The target was a hemerythrin-like domain-containing protein from Magnetospirillum.

Target sequence: MDGLNVGVAALDEAHRDMFYLMGDLSEAVHAKSVRAALAMARDFVAKVEGHFDVEGEMMTRLGFPGAAVHQAKHAATRDKVIDLERALSDENLGLASSILGELESVYFRELLNEDMILANYSSAQAS

Starting nanobody, numbered sequentially along the chain: DVQLVESGGGLVQPGGSLRLSCAASESIAGINYMAWYRQGPGEQRELVAVIASDGRAFYADSVKGRFTISRDNAKNMVYLLMSNLRPEDTAVYYCNRPYGGPWGQGTQVTVSS

Predicted starting complex, target first:
Amino acid sequence: MDGLNVGVAALDEAHRDMFYLMGDLSEAVHAKSVRAALAMARDFVAKVEGHFDVEGEMMTRLGFPGAAVHQAKHAATRDKVIDLERALSDENLGLASSILGELESVYFRELLNEDMILANYSSAQAS
Amino acid sequence: DVQLVESGGGLVQPGGSLRLSCAASESIAGINYMAWYRQGPGEQRELVAVIASDGRAFYADSVKGRFTISRDNAKNMVYLLMSNLRPEDTAVYYCNRPYGGPWGQGTQVTVSS
Repeated sequence: MDGLNVGVAALDEAHRDMFYLMGDLSEAVHAKSVRAALAMARDFVAKVEGHFDVEGEMMTRLGFPGAAVHQAKHAATRDKVIDLERALSDENLGLASSILGELESVYFRELLNEDMILANYSSAQAS
Repeated sequence: DVQLVESGGGLVQPGGSLRLSCAASESIAGINYMAWYRQGPGEQRELVAVIASDGRAFYADSVKGRFTISRDNAKNMVYLLMSNLRPEDTAVYYCNRPYGGPWGQGTQVTVSS
């Protein structure tokens, strides 16, 4: 099993998709391919929203006690993804690169950890 | 698929340091993210550190401030400098790209007094 997986297939699939898209975004911004980067950023917004919807439904179904904190982190991440799209729409590649770096940091440090906590709770409830 | 060979592991006392190396069989210059993972006894393989092609690095909370990942694209090498090692860092360490191909054999790191 890949070390980025949290053990819930739907979450792991979304995480993998978001990861590859972040890599493609980084390459497009570095190459100064603004139109390609903007298209990818819009796709990234959609994937992040879909992922958060799945987690939200899961947390509600399980009565997850950490739901409020988890949703607050979702809101902060959503704001950054929207800011990334806006920076690219404005052709501000410097700002876009900075925001993308922040999103990578959140992904590796925070998103995977928070989703592991949710995944572990889900497993305990399924006994 | 790129073959990866890990080396540099060994037995070290708590507080010690080691530098791990990962040699790739093909160019890694076109690979955006490279990573180090580890697997302790009876544990799942976990992400330790990630490095982007432009040098930005990201770390698991358990190793942040103690480990440093780096890459040398010209030499097709990825490194992990580990300092202030603790017994819980004992594991087989692996290099791969996230969601990448087959795992190498890894290199054993044992932290024991």

All structures and binding outcomes described here were computed predictions, and none came from an assay.

## Design 1: CDR2 and CDR3

For the binder swaps F58->Y/Y59->R/P98->R, the takeaway was that predicted binding deteriorated. In the starting nanobody, F58 of CDR2 lay against target E104, S105 and F108, Y59 grazed target R109, and P98 of CDR3 rested on target F19. The variant could not be placed reliably. Putting one arginine near another positive charge and the other beside an aromatic ring may have been costly, but the three effects could not be separated.

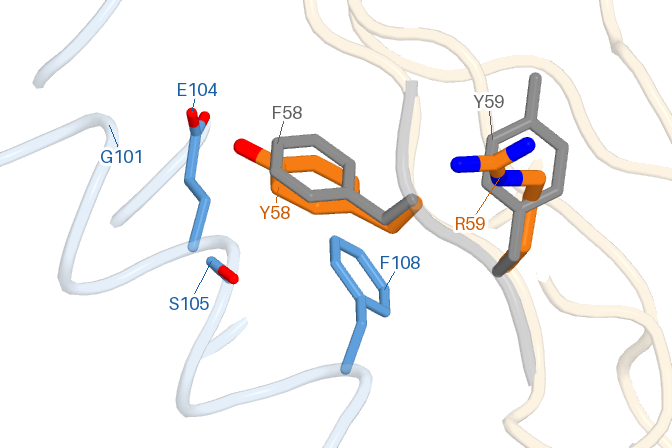
Binder swaps F58->Y/Y59->R are overlaid on the earlier pose near target E104, S105 and F108, with old side chains gray, new ones orange and target residues blue. Here and below, any dashes link polar atoms that lie close in one sampled model; the text counts only contacts that most of the models share.

## Design 2: All three CDRs

With Y33->R/V50->L/P98->F, the binder was predicted to bind worse than the starting design, still the current lead. Its Y33, in CDR1, had packed against target F19 and E104 while hydrogen bonding to E104, and its V50 had touched target F108. No dependable pose emerged. Arginine could in principle pair with glutamate, but it lacks tyrosine's flat ring, and the two larger hydrophobic residues may have crowded the interface.

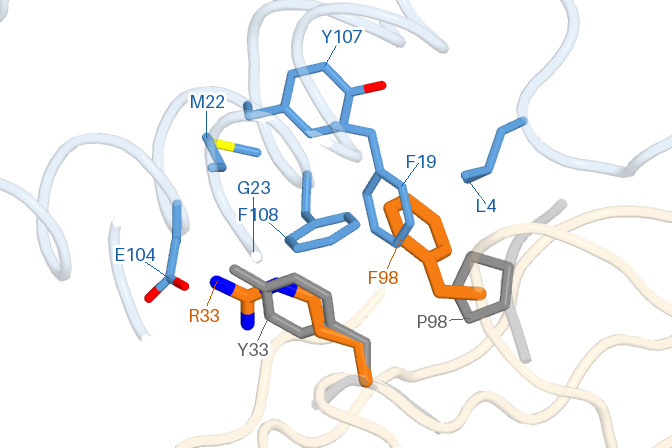
Binder swaps Y33->R/P98->F are overlaid on the earlier pose near target F19, E104 and F108.

## Design 3: Position 58

Given F58->H alone, the model expected diminished binding. The binder's phenylalanine had covered target E104, S105 and F108, whereas the histidine variant had no trustworthy placement. In this background, a smaller, more polar ring may have given up too much hydrophobic contact.

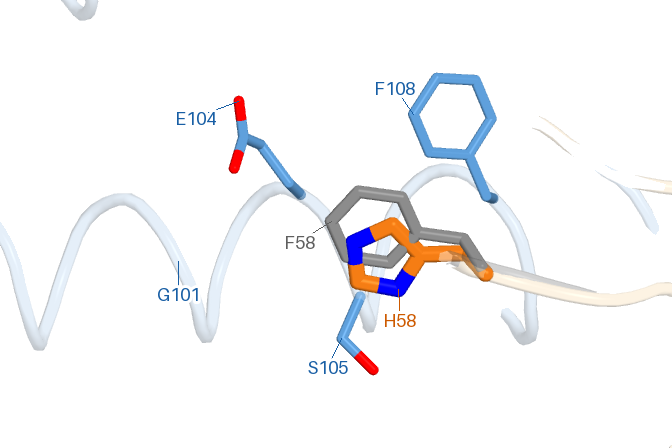
Binder swap F58->H is overlaid on the earlier pose beside target E104, S105 and F108.

## Design 4: Position 33

The takeaway for Y33->H was a decline in predicted binding. The binder's tyrosine had combined packing on target F19 with a hydrogen bond to target E104. Histidine can also donate a hydrogen bond, but its shorter reach probably made both jobs harder to do at once. The variant's pose was too uncertain to confirm this.

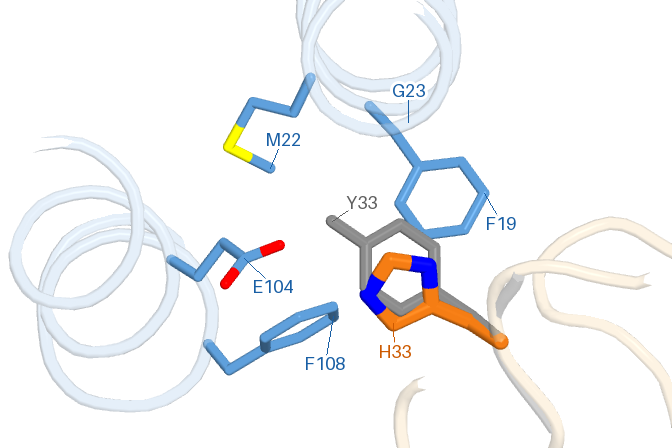
Binder swap Y33->H is overlaid on the earlier pose near target F19, M22 and E104.

## Design 5: Positions 32, 58 and 98

When N32->W/F58->I/P98->E were made, the binder was expected to bind less well. Its N32, in CDR1, had only brushed target G23 and E27, so a larger residue had something to gain there. However, the same design removed the binder's ring from beside target F108 and put a charge where proline had met target F19. With no reliable pose, the tryptophan could not be judged separately.

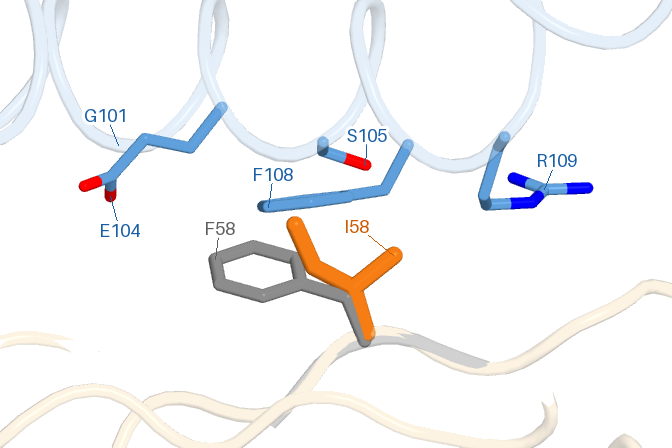
Binder swap F58->I is overlaid on the earlier pose beside target E104, S105 and F108.

## Design 6: CDR1 and CDR2

Given N32->Y/D54->N/F58->H, the model expected greatly improved binding, and this design became the current lead. Where asparagine had hardly reached the target, binder Y32 packed on target G23, S26 and E27. A helical glycine leaves an exposed patch that a flat ring can cover well. Binder H58 kept the old contacts with target E104, S105 and F108 and added a hydrogen bond to E104. Binder position 54 made no lasting contact before or after.

Elsewhere, binder R56 gained packing on target G101, and binder Y99 a hydrogen bond to target Y107. Since F58->H alone had been unfavorable, the gain apparently depended on one or both companion swaps. The contacts pointed toward Y32, although no variant isolated it.

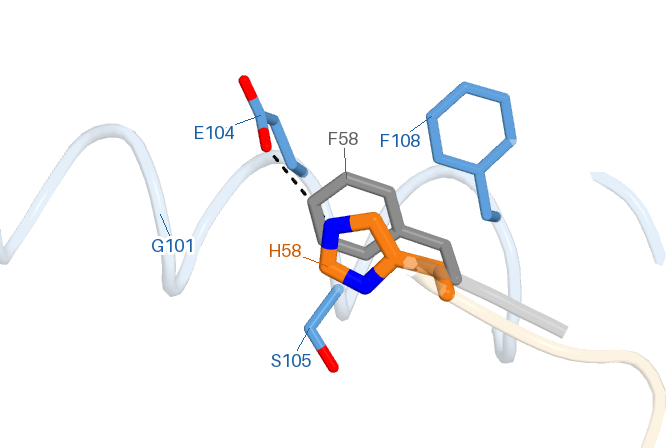
Binder swap F58->H is shown beside target G101, E104, S105 and F108.

## Design 7: Positions 32, 58 and 99

For Y32->R/H58->Y/Y99->S, the takeaway was weaker predicted binding than the current lead's. Binder R32 formed a salt bridge with target E27 and hydrogen bonds to S26 and the G23 backbone, while binder Y58 reproduced the histidine's contacts. In CDR3, however, Y99 had packed on target L4, H15, R16 and F19 and hydrogen bonded to Y20 and Y107. Serine touched only F19 and Y20.

The pose shifted, and among other changes binder R56 left target G101. The new polar bonds apparently did not repay the lost packing.

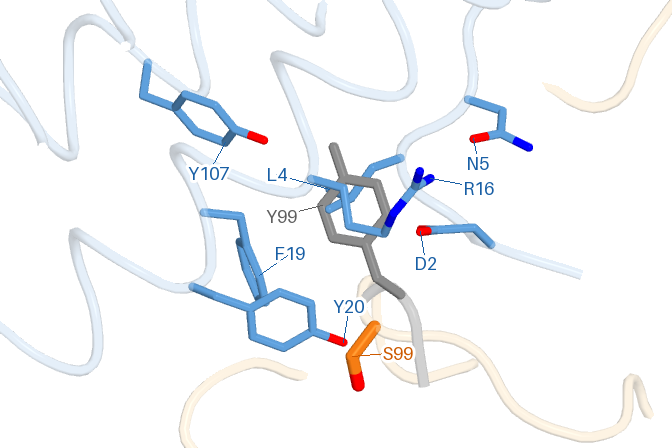
Binder swap Y99->S is shown near target L4, R16, F19, Y20 and Y107.

## Design 8: Positions 58, 98 and 99

With H58->N/P98->M/Y99->S, the binder was predicted to bind far worse, and no credible pose was found. The swaps removed the binder's ring beside target E104 and F108, the proline resting on target L4 and F19, and the broad contacts of Y99. Disturbing both CDR2 and CDR3 may have left too little to hold the nanobody in place.

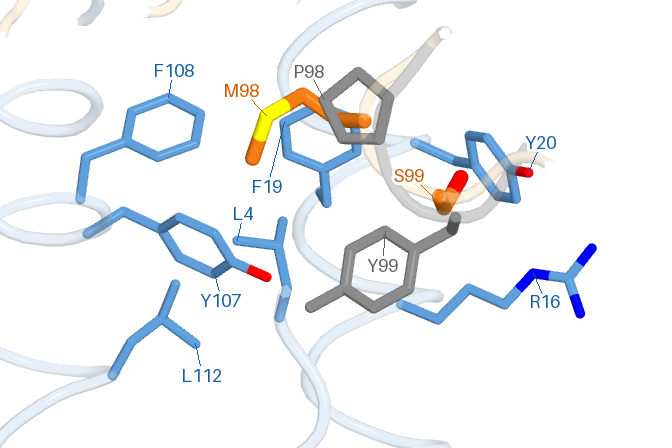
Binder swaps P98->M/Y99->S are overlaid on the earlier pose near target L4, F19 and F108.

## Design 9: Position 52

Given A52->S, the model expected essentially unaltered binding, and the current lead was retained. The binder's alanine, in CDR2, had only skimmed target E104, and serine made no persistent contact. A hydroxyl near a carboxylate evidently did not guarantee a hydrogen bond.

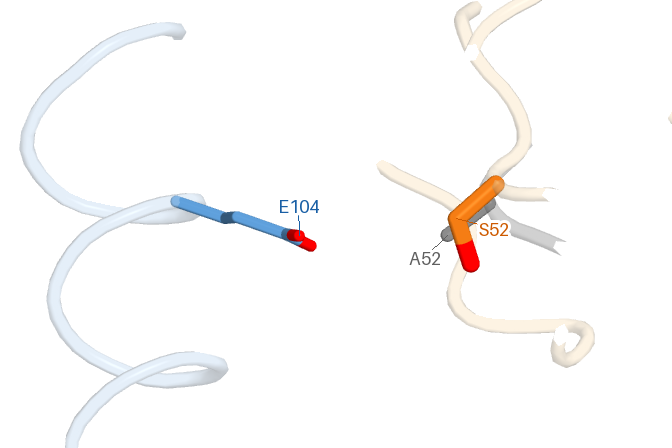
Binder swap A52->S is shown near target E104.

## Design 10: Position 99

The takeaway for Y99->S alone was that predicted binding deteriorated sharply. The binder lost the ring that had lain against target L4, H15, R16 and F19, along with its bond to target Y107, and could no longer be positioned with confidence. A small polar residue seemed a poor match for this partly hydrophobic patch when nothing else made up the loss.

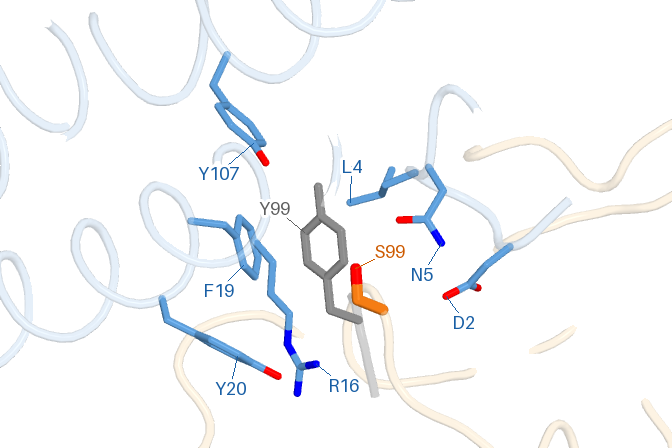
Binder swap Y99->S is overlaid on the earlier pose near target L4, R16, F19 and Y107.

## Design 11: Positions 59, 98 and 99

When Y59->F/P98->I/Y99->A were made, the binder was expected to bind better, and this design became the current lead. Binder I98 kept proline's contacts with target L4 and F19, reached F108, and formed a backbone-to-backbone hydrogen bond with target G3. Unlike proline, isoleucine has a backbone NH to donate. Binder A99 lost target H15, R16 and Y107 but packed on L4, F19 and Y20 and kept the backbone bond to Y20. Binder F59, like the tyrosine, only grazed target R109.

The framework also engaged the target's N-terminus, with binder Y37 and W103 hydrogen bonding to the backbones of G3 and M1, respectively, although binder L47 lost target L4. Tyrosine at binder position 99 was therefore dispensable here, perhaps because I98 supplied more packing, but the swaps were not tested singly.

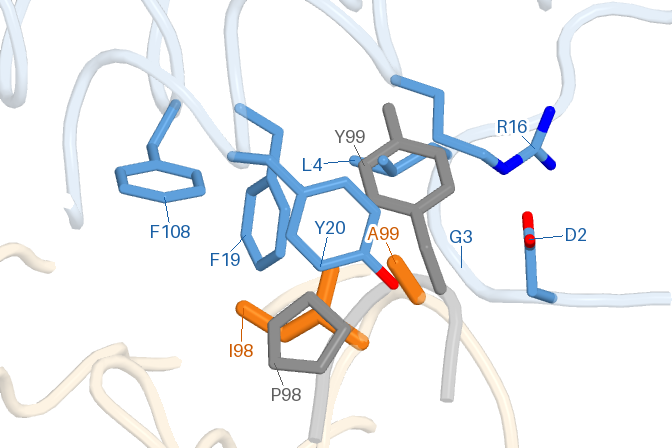
Binder swaps P98->I/Y99->A are shown against target G3, L4, F19, Y20 and F108.

## Design 12: Positions 33, 59 and 98

Given Y33->I/F59->L/I98->V, the model expected greatly diminished binding. In the current lead, binder Y33 spanned target F19, M22, G23, E104 and F108, joining two helices and hydrogen bonding to E104. Isoleucine offered neither the ring nor the hydroxyl, and valine shortened binder residue 98 where it met target L4, F19 and F108. No reliable pose remained, and these losses seemed likelier causes than the peripheral swap at 59.

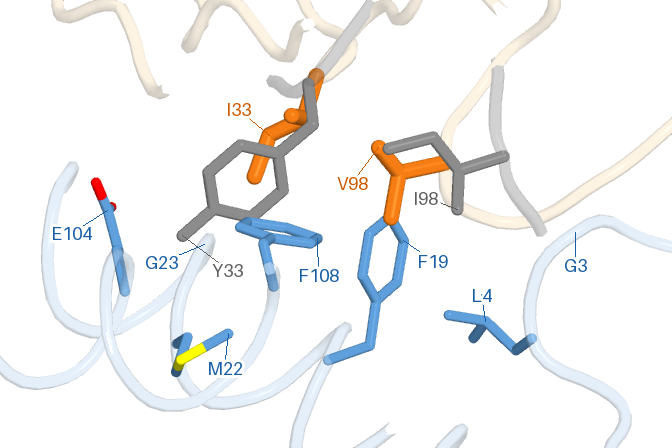
Binder swaps Y33->I/I98->V are overlaid on the earlier pose near target L4, F19, E104 and F108.

## Design 13: Position 100

For G100->W, the takeaway was a steep fall in predicted binding. The binder's glycine, in CDR3, had made only glancing contact with target D2, so lost contacts did not explain the result, and the variant's placement was uncertain. Tryptophan may have been too bulky, or the loop may have needed backbone angles that glycine adopts most easily.

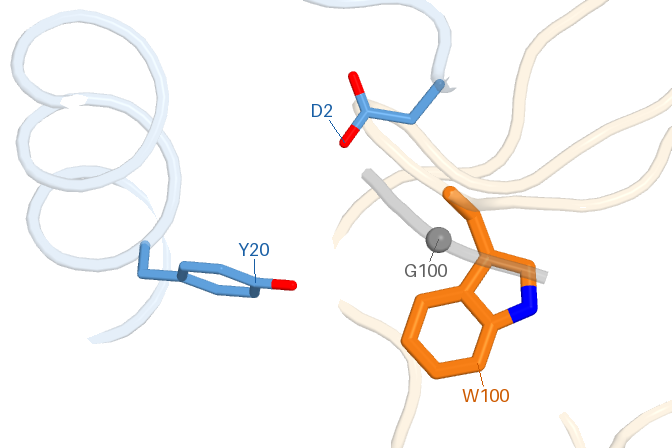
Binder swap G100->W is overlaid on the earlier pose near target D2 and Y20.

## Design 14: Positions 32, 58 and 99

With Y32->R/H58->Y/A99->S, the binder was predicted to bind much worse. Its R32 only brushed the target G23, S26 and E27 patch that tyrosine had covered, without the salt bridge seen in design 7. Binder Y58 kept target S105 and F108 but lost E104. Binder S99 scarcely reached target F19, giving up alanine's hold on L4 and Y20. The interface thus loosened at all three sites, and no one swap could be blamed.

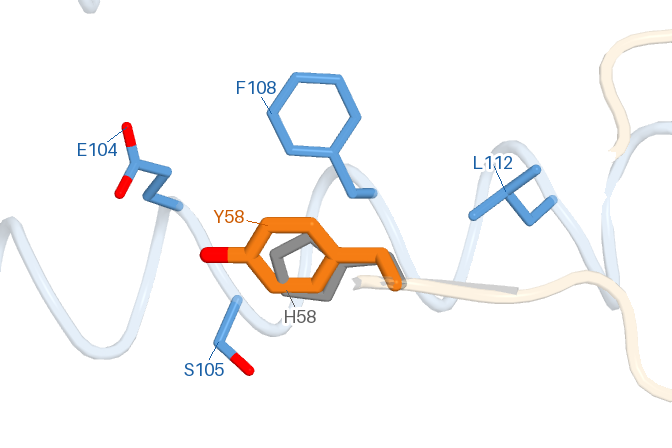
Binder swap H58->Y is shown near target E104, S105 and F108, with the old binder overlaid on the new pose.

## Design 15: Positions 32, 33 and 99

Given Y32->N/Y33->H/A99->W, the model expected reduced binding. The nanobody adopted a different pose. Binder N32 left the patch around target G23, and binder H33 held target E104 and F108 but lost F19, M22 and G23. Binder W99 moved onto those three residues and target L103 and E104, abandoning L4 and Y20. Tryptophan apparently took over much of the former site of Y33, so its extensive contacts replaced existing ones instead of adding to them.

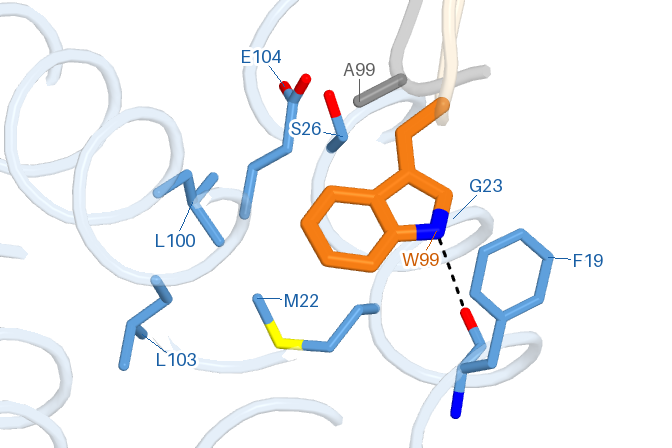
Binder swap A99->W is shown near target F19, M22, G23, L103 and E104, with the old binder overlaid on the new pose.

## Design 16: Position 99

The takeaway for A99->V was that predicted binding improved, making this design the current lead. Binder V99 retained alanine's packing on target L4, F19 and Y20 and added R16. The backbone bond to Y20 no longer appeared, and binder H58 lost contact with target F108. Since this was a lone swap, the gain belonged to valine, whose two extra methyl groups probably filled the site more fully.

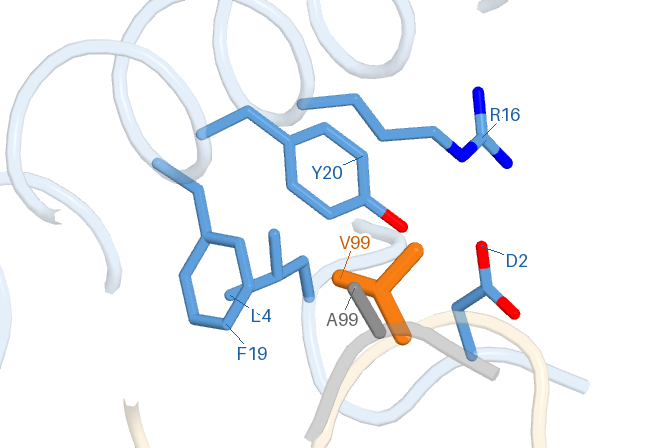
Binder swap A99->V is shown against target L4, R16, F19 and Y20.

## What the target favored

Design 16 was the best overall, with a confidently modelled interface and far better predicted binding than the start. It carried N32->Y/D54->N/F58->H/Y59->F/P98->I/Y99->V.

Final sequence: DVQLVESGGGLVQPGGSLRLSCAASESIAGIYYMAWYRQGPGEQRELVAVIASNGRAHFADSVKGRFTISRDNAKNMVYLLMSNLRPEDTAVYYCNRIVGGPWGQGTQVTVSS

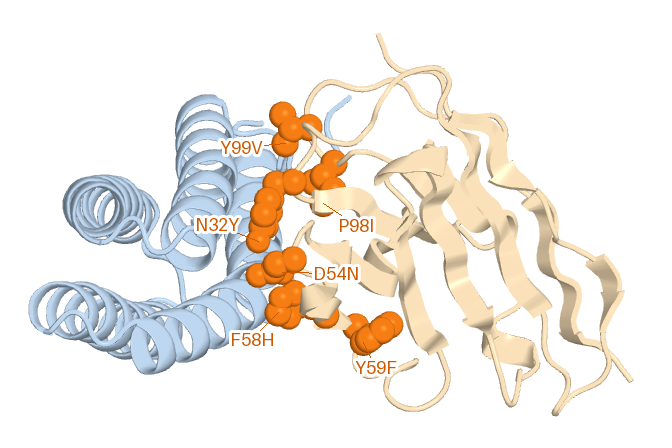
The final complex is shown with the target pale blue, the binder pale orange and the side chains that differ from the start as orange spheres.

The predictions favored aromatic rings in CDR1, with binder Y32 over target G23, S26 and E27, and binder Y33 reaching from target F19 to E104 and F108. In CDR3 they favored branched hydrophobic residues, I98 and V99, against target L4 and F19, with G100 left small. Target E104 was best served by several polar partners: hydrogen bonds from binder Y33 and H58 and a salt bridge from R56, although histidine was favorable only in combination. Binder L47 and V50 covered target F108, binder D61 paired with target R109, and binder Y37, I98, G100 and W103 hydrogen bonded to the target's N-terminal loop.

The predictions disfavored histidine at binder position 33, serine at 99 and tryptophan at 100. Designs with a charge at 98, arginine at 32 or no ring at 33 or 58 also fared worse, though always alongside other swaps. Binder positions 52, 54 and 59 offered little direct contact. Overall, the models preferred close packing around target L4, F19, G23 and F108, with polar groups directed toward E104.